Interviewer: The target is a heavy metal-associated domain from sunflower, Helianthus annuus. Our site combines a helix bearing charged and greasy side chains with a loop and a strand edge. How does a binder satisfy such mixed chemistry?

Designer: We can explore that with an 89-residue minibinder, comparing each trial with the best design so far, the reference. All structures and outcomes here are computed, with binding judged from modelled interfaces rather than measured.

Interviewer: The target sequence is: MLQKKIVINIQTNCEKCRTEAMKAAAKALGVNSVEVQGEDKKRMVVIGEGVDAAALTKLVRKKIKNASLEMVQQL

The starting binder, our first reference, is: NLLEKIRSETEKFGFTQVSLGYPEEKKNRFYFLFFIKELKDGSIARIVFIATIPKDDITPIEVEAVAQAATEKDLKKVEKVAEEVLSKL

This is the structural model for those sequences.
């Protein structure tokens, strides 16, 4: 199965909101890893198989309402 | 340690750990342990364990598990594996 890399912008200073967003992403179907990257920790990087990027972004928005899909890359 | 125990117990059921994750900001004090197993029909069973380490020294570490599988029958089996692992922590 082919893995995808999904990058979601998470522009928040709320540490709890970021934590809850990471936990929500970790529970999404097909996810194999969740990281926060960048010098300002504004990017959530998700790798998985069969992950629905739009559905994932909606889950993250429930915790960080301005979250937006930045990139989807087939690995 | 707890992470090693989770790994060893889960591997007994044929799962393989694919990642260990934690927030870059250690203030959150939690870890993700992702496991997968390819079933005979080619589908993938998954378990993610989420370990939350409280800030105080009094509250015990909380471990939560979420299972995934393509069919309800397989999901119930994977949920039982997750429950068995949790029971041994």
């Amino acid at each position: 199965m082919l893995q995808k890399k999904i990058v979601i912008n998470i522009q928040t200073n709320c540490e709890k909101c970021r934590t809850e967003a990471m936990k929500a992403a970790a529970k999404a179907l097909g996810v194999n890893s969740v990281e926060v990257q960048g010098e300002d920790k504004k990017r959530m990087v998700v790798i998985g198989e069969g992950v629905d990027a739009a559905a994932l972004t909606k889950l993250v928005r429930k915790k960080i309402k301005n979250a937006s899909l930045e990139m989807v890359q087939q690995l | 340690n707890l992470l090693e125990k989770i790994r060893s117990e889960t591997e007994k059921f044929g799962f393989t750990q694919v990642s260990l994750g934690y927030p870059e900001e250690k203030k959150n004090r939690f870890y993700f342990l992702f496991f997968i197993k390819e079933l005979k029909d080619g589908s993938i069973a998954r378990i993610v364990f989420i370990a939350t380490i409280p800030k105080d020294d009094i509250t015990p570490i909380e471990v939560e598990a979420v299972a995934q599988a393509a069919t309800e029958k397989d999901l119930k089996k994977v949920e039982k594996v997750a429950e068995e692992v949790l029971s041994k922590l």

What happens if binder Val48, on the third strand, goes to Lys?

Designer: That swap is predicted to be harmful. Valine rests against target Ala26, whereas lysine hydrogen-bonds to the backbone of Ala26, Ala28 and Val31. Those bonds may not repay the cost of taking a charge out of water.

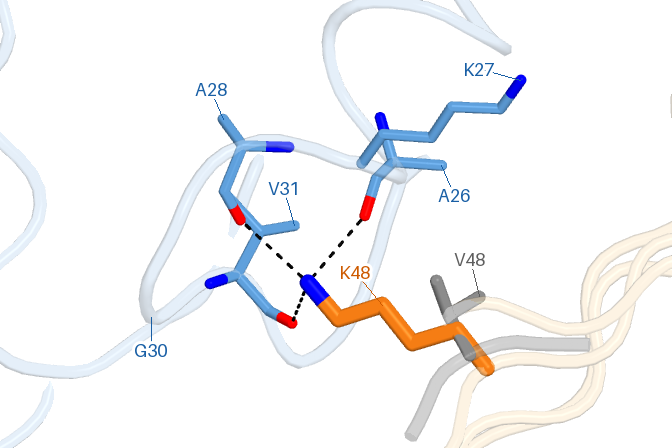
Val48 to Lys near target Ala26, Ala28 and Val31, with the old side chain gray, the new one orange and target residues blue. The close-ups each come from a single predicted structure, whose polar contacts are dashed; the text goes by what most predictions agree on, which may be fewer bonds.

Interviewer: And Gln68 to Glu, on the binder's fourth strand?

Designer: It is predicted to be harmless, with no real gain, so the reference stays. Glutamine hydrogen-bonds to the target backbone at Lys27, Ala28 and Gly30, and leans on Leu29. Glutamate has the same reach and keeps the Leu29 contact and Gly30 bond, which apparently suffices.

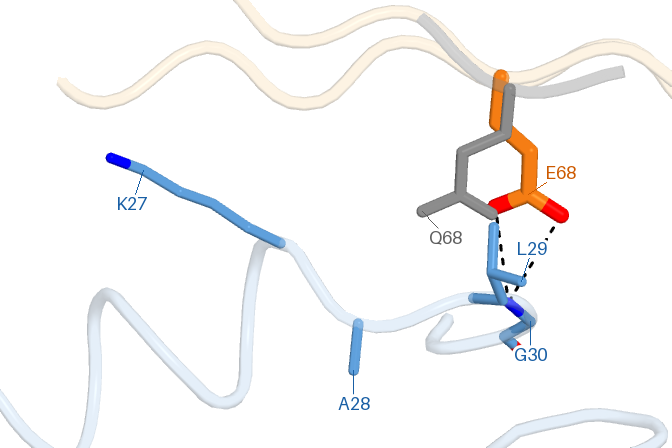
Gln68 to Glu beside target Lys27, Ala28, Leu29 and Gly30.

Interviewer: What about Glu64 to Arg, on that same strand?

Designer: The charge reversal is predicted to be harmful. Glutamate forms a salt bridge with target Lys27, while arginine finds no lasting partner, plausibly because both are positive.

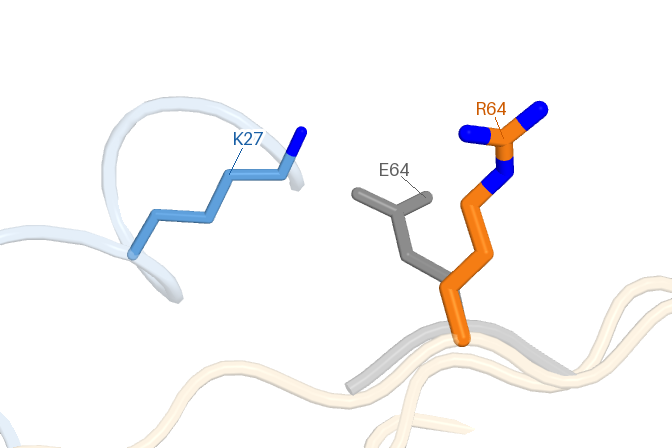
Glu64 to Arg near target Lys27.

Interviewer: Suppose binder Gln68 goes to Ser.

Designer: This is predicted to be harmful. Serine only grazes target Leu29 and makes none of glutamine's backbone bonds. It seems too short to span the gap.

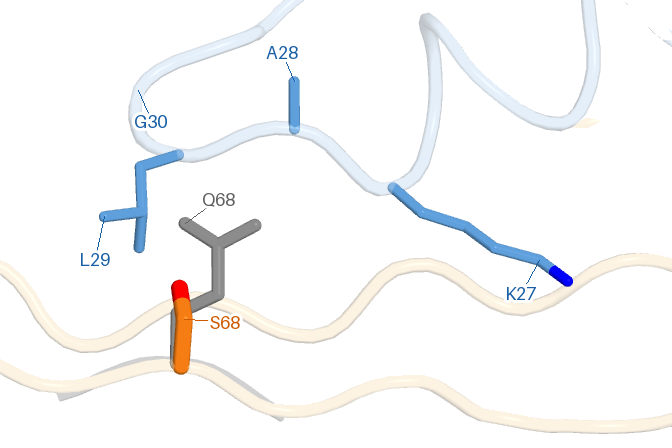
Gln68 to Ser facing target Lys27 through Gly30.

Interviewer: How does Ile50 to Glu fare, on the binder's third strand?

Designer: It too is predicted to be harmful. Isoleucine lies against target Lys23 and Lys27, whose long carbon stems can serve as greasy surfaces. Glutamate forms a salt bridge with Lys27, but binder Glu64 loses its own, so the swap appears to sacrifice packing just to move a bridge.

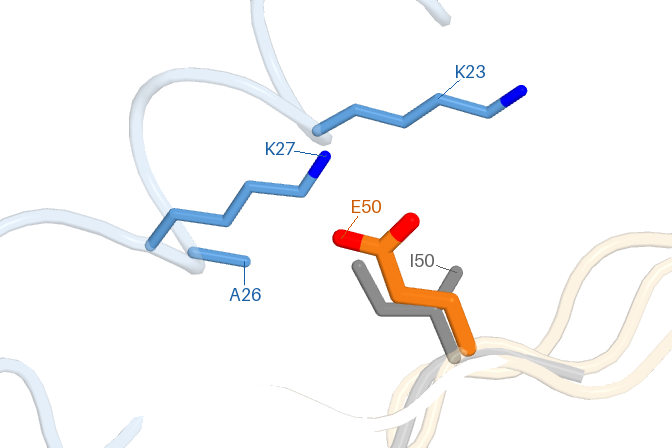
Ile50 to Glu near target Lys23, Ala26 and Lys27.

Interviewer: Take two binder swaps together: Glu25 to Asp on the first strand, and Val66 to Ile on the fourth.

Designer: The pair is predicted to be very helpful and becomes the reference. Glu25 lies against target Lys41, whereas the shorter aspartate sits by Glu15, Lys16 and Thr19, hydrogen-bonding to the threonine. The backbone of binder Lys26 also gains a bond to target Glu15. Isoleucine keeps valine's contact with target Lys27 and offers more nonpolar surface. Either swap, or both, could account for the gain.

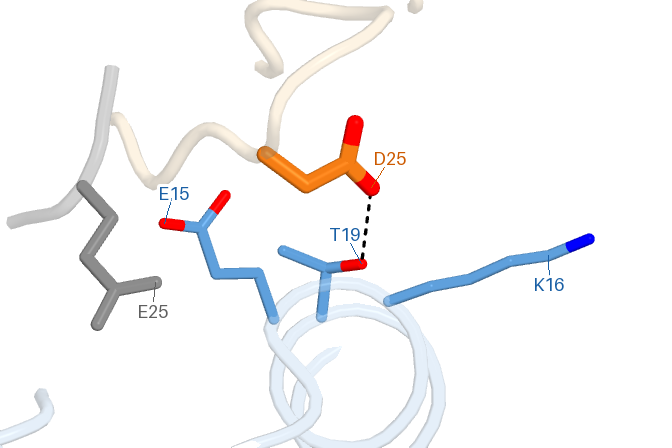
Glu25 to Asp near target Glu15, Lys16 and Thr19, with the old binder laid onto the new pose.

Interviewer: From there, what about Phe30 to Trp on the binder's second strand, with Arg46 to Met on its third?

Designer: Together they are predicted to be severely harmful, and no reliable bound arrangement emerges. In the reference, Phe30 covers target Thr19 and Lys23, while Arg46 touches Gly30, hydrogen-bonds to Asn32 and pairs with Glu49. Methionine cannot replace those polar links, and tryptophan might crowd the helix, but their effects cannot be separated.

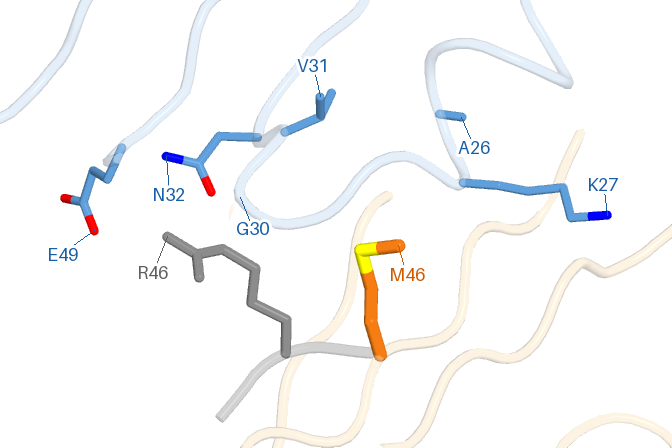
Arg46 to Met near target Gly30, Asn32 and Glu49.

Interviewer: And Ser19 to Pro on the binder's first strand, with Phe34 to Val on its second?

Designer: That combination is predicted to be very harmful, again leaving the complex uncertain. Ser19 normally hydrogen-bonds to the backbone of target Asn32, and Phe34 spreads over Ala26, Val31, Asn32 and Ser33. Proline cannot donate a hydrogen bond and valine covers far less than a ring, so either could be responsible.

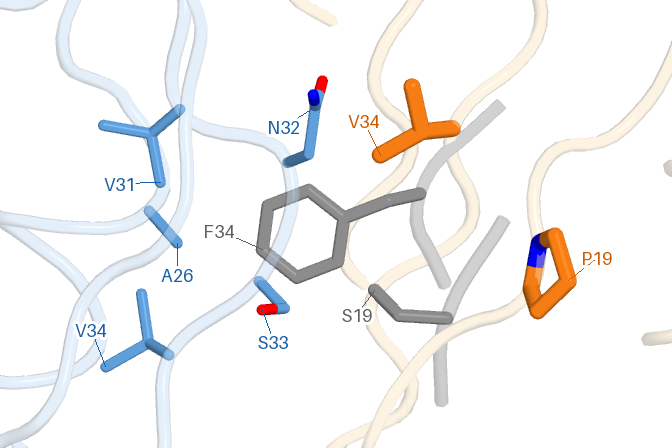
Phe34 to Val and Ser19 to Pro near target Ala26 and Val31 through Val34.

Interviewer: What does binder Phe30 to Leu do alone?

Designer: It is predicted to be strongly harmful. Leucine keeps the contact with target Thr19 but loses Lys23. Being greasy seems insufficient here, and the ring's size and shape probably matter.

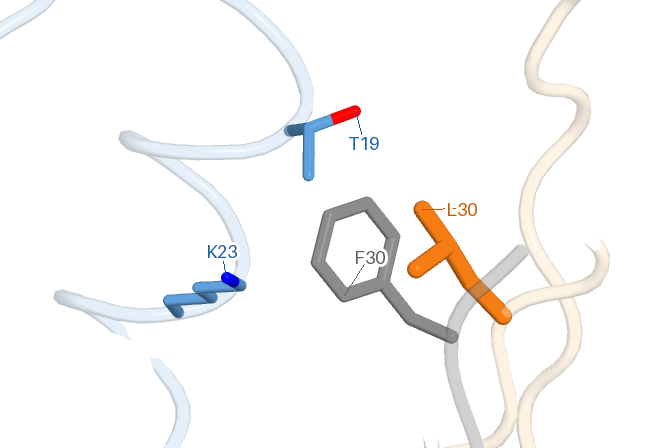
Phe30 to Leu beside target Thr19 and Lys23.

Interviewer: How about Ser19 to Asp with Asp25 to Tyr, both on the binder's first strand?

Designer: These are predicted to be very harmful. Asp19 makes no stable contact, giving up serine's bond to target Asn32. Tyr25 meets target Met22 in place of Glu15, Lys16 and Thr19, and binder Lys26 loses its bond to Glu15. With losses in both places, neither swap can be singled out.

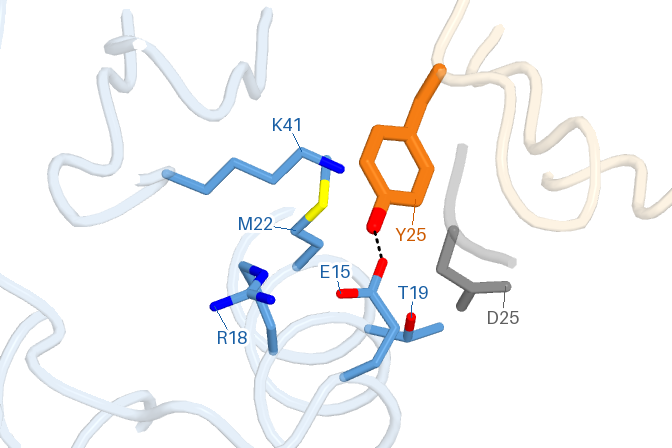
Asp25 to Tyr near target Glu15, Thr19 and Met22, with the old binder laid onto the new pose.

Interviewer: Back on the binder's fourth strand, what of Glu64 to Lys with Gln68 to Asn?

Designer: This trial is predicted to be highly harmful. Lys64 forfeits the salt bridge to target Lys27, as arginine does. The shorter Asn68 bonds to the backbone of Lys27 but lets go of Ala28, Leu29 and Gly30. Both losses may contribute.

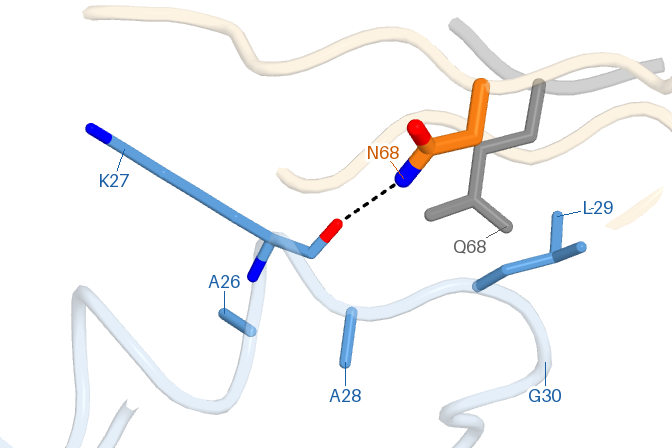
Gln68 to Asn beside target Ala26 through Gly30.

Interviewer: And Lys26 to Arg, in a binder loop, with Gln68 to Phe?

Designer: They are predicted to be harmful. Arg26 preserves the bond to target Glu15, which uses the binder's backbone. Phe68 lies against target Lys27, Ala28 and Leu29, but its ring cannot supply glutamine's hydrogen bonds. That is the likelier cause, though neither swap is tested alone.

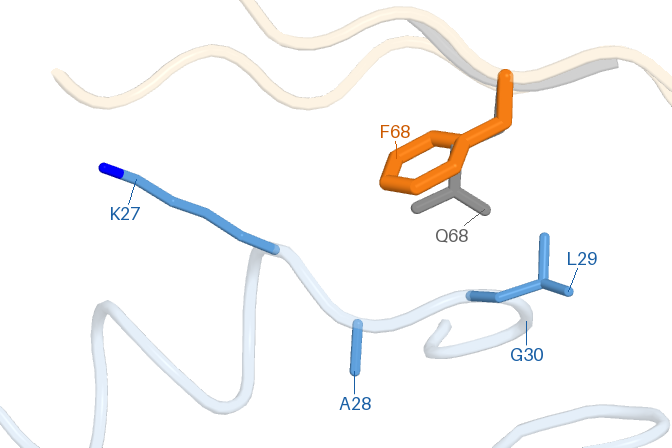
Gln68 to Phe beside target Lys27, Ala28, Leu29 and Gly30.

Interviewer: What happens with Phe34 to Ser and Ile36 to Leu, on the binder's second strand?

Designer: The pair is predicted to be severely harmful, with no dependable placement on the target. Ile36 only brushes target Asn32 in the reference, so losing the broad cover of Phe34 is the more plausible explanation.

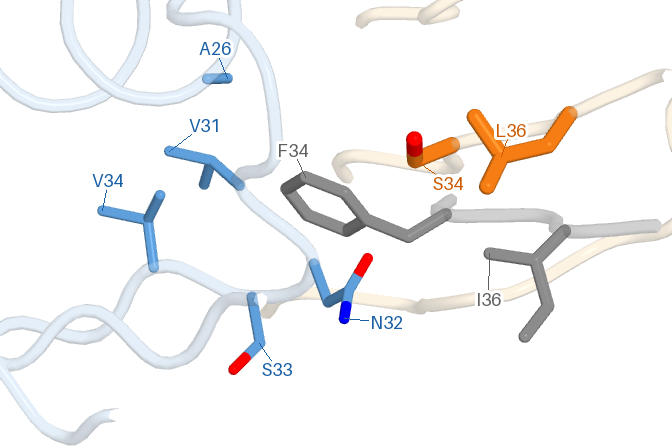
Phe34 to Ser and Ile36 to Leu near target Ala26 and Val31 through Val34.

Interviewer: And binder Arg46 to Ser by itself?

Designer: That alone is predicted to be very harmful. Arginine's links to target Gly30, Asn32 and Glu49 all disappear, and serine replaces none. The position seems to need length and positive charge.

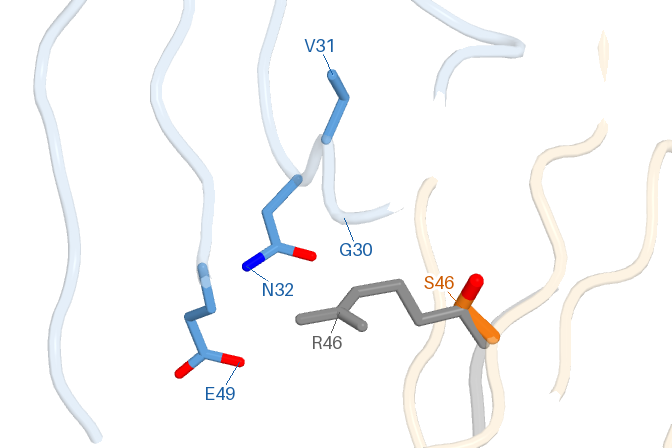
Arg46 to Ser near target Gly30, Asn32 and Glu49.

Interviewer: What if binder Phe34 goes to Leu?

Designer: The swap is predicted to be strongly harmful, and the binder has no trustworthy docked position. Leucine is hydrophobic too, so this suggests that the patch between target Ala26 and Ser33 needs a broad, flat ring.

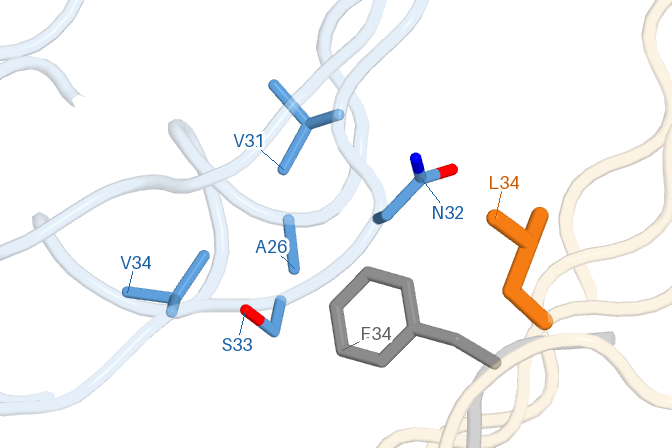
Phe34 to Leu near target Ala26 and Val31 through Val34.

Interviewer: Consider Phe30 to Asn with Ile36 to Gly in the binder.

Designer: Together they are predicted to be highly harmful. Asparagine only skims target Thr19 and Lys23, and glycine loses the faint contact with Asn32. Binder Asp25 also slips off target Glu15 and Thr19. This fits a need for the ring at position 30, though glycine may also loosen the strand.

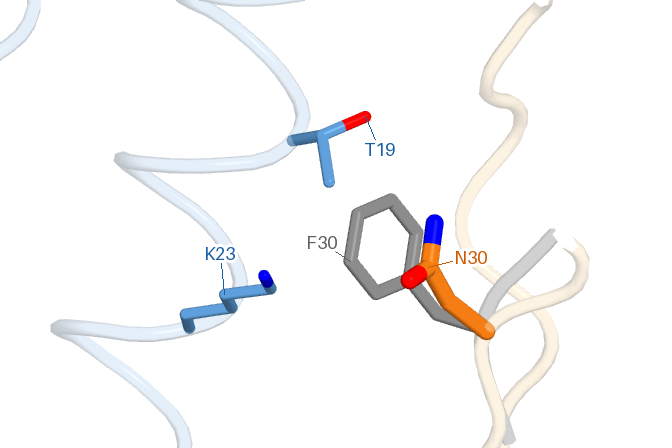
Phe30 to Asn beside target Thr19 and Lys23.

Interviewer: What about Pro23 to Leu, on the binder's first strand?

Designer: It is predicted to be helpful and becomes the reference. Proline touches only target Met22, while leucine nestles among Arg18, Thr19, Met22, Val36 and Lys41. Filling that largely carbon-lined space apparently outweighs a cost nearby, where binder Asp25 loses its bond to target Thr19 and sits close to the like-charged Glu15.

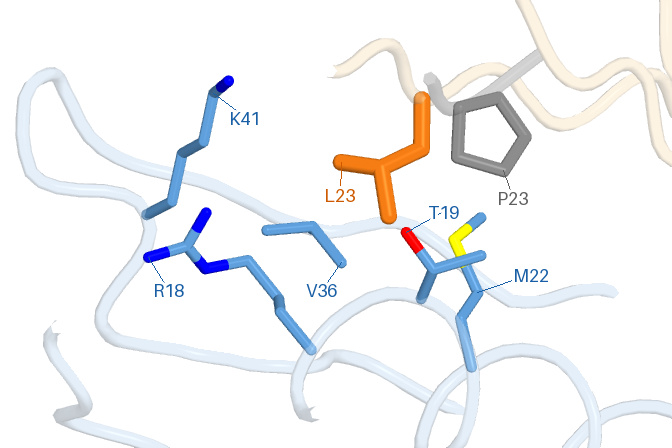
Pro23 to Leu among target Arg18, Thr19, Met22, Val36 and Lys41.

Interviewer: And binder Leu23 to Met with Asp25 to Tyr?

Designer: That pairing is predicted to be very harmful. Methionine keeps leucine's partners except target Lys41. Tyrosine lies against target Glu15 and Lys16 and removes the close approach of like charges. These modest changes do not readily explain so large a drop.

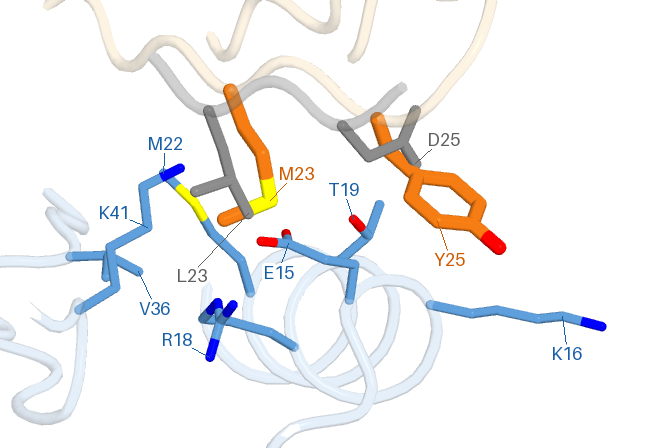
Leu23 to Met and Asp25 to Tyr near target Glu15, Lys16, Met22 and Lys41.

Interviewer: What of binder Glu24 to Lys with Asp25 to Trp?

Designer: These are predicted to be strongly harmful. Glu24 has a backbone hydrogen bond with target Lys41, which Lys24 hardly reaches. Trp25 rests on target Glu15 and Lys16, while binder Leu23 loses hold of target Arg18 and Val36. Charge repulsion, added bulk or both may displace this stretch.

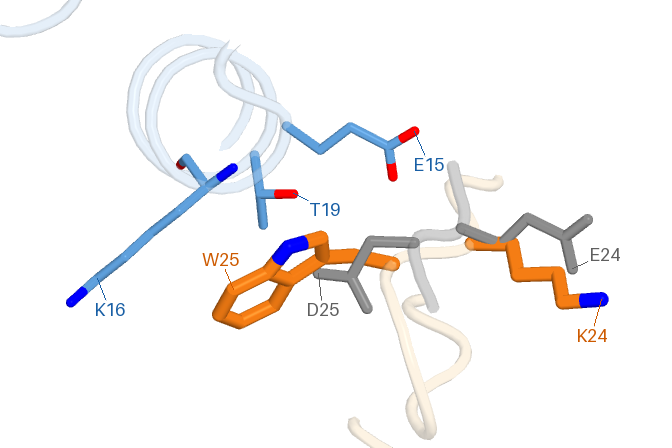
Asp25 to Trp and Glu24 to Lys near target Glu15, Lys16 and Thr19.

Interviewer: Which design comes out best overall?

Designer: The one carrying Pro23 to Leu, Glu25 to Asp and Val66 to Ile. It is predicted to bind far better than the start, with a confidently modelled interface.

Its sequence is: NLLEKIRSETEKFGFTQVSLGYLEDKKNRFYFLFFIKELKDGSIARIVFIATIPKDDITPIEVEAIAQAATEKDLKKVEKVAEEVLSKL

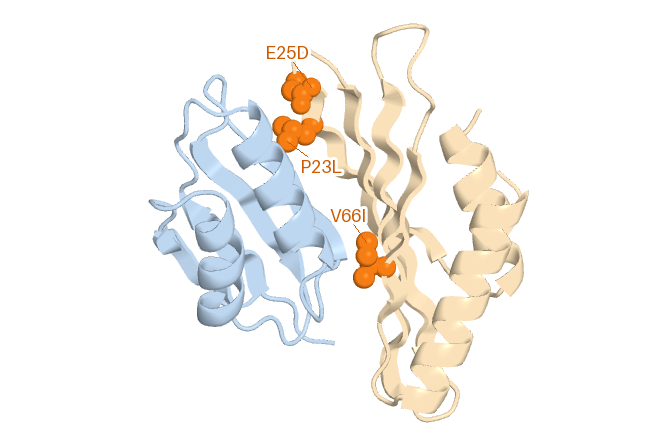
The whole final complex, with the target pale blue, the binder pale orange and side chains that differ from the start as orange spheres.

Interviewer: So what does this target want from a binder?

Designer: The predictions favor a nonpolar center: phenylalanine at binder positions 30 and 34, leucine filling the space at 23, and Val48 and Ile50 against the target helix. Phe32 also covers that helix, though no trial varies it. Around this center, they favor Arg46 reaching target Asn32 and Glu49, Glu64 pairing with target Lys27, and glutamine or glutamate at 68 reaching the target's loop backbone. Asp25 and Ile66 are supported as a pair, and Ser19 and Glu24 are changed only alongside other swaps.

The predictions argue against shrinking the rings at 30 and 34, placing lysine at 48 or glutamate at 50, making 64 positive, or shortening 46 or 68. Large aromatics at 25 also look risky, although they never appear alone.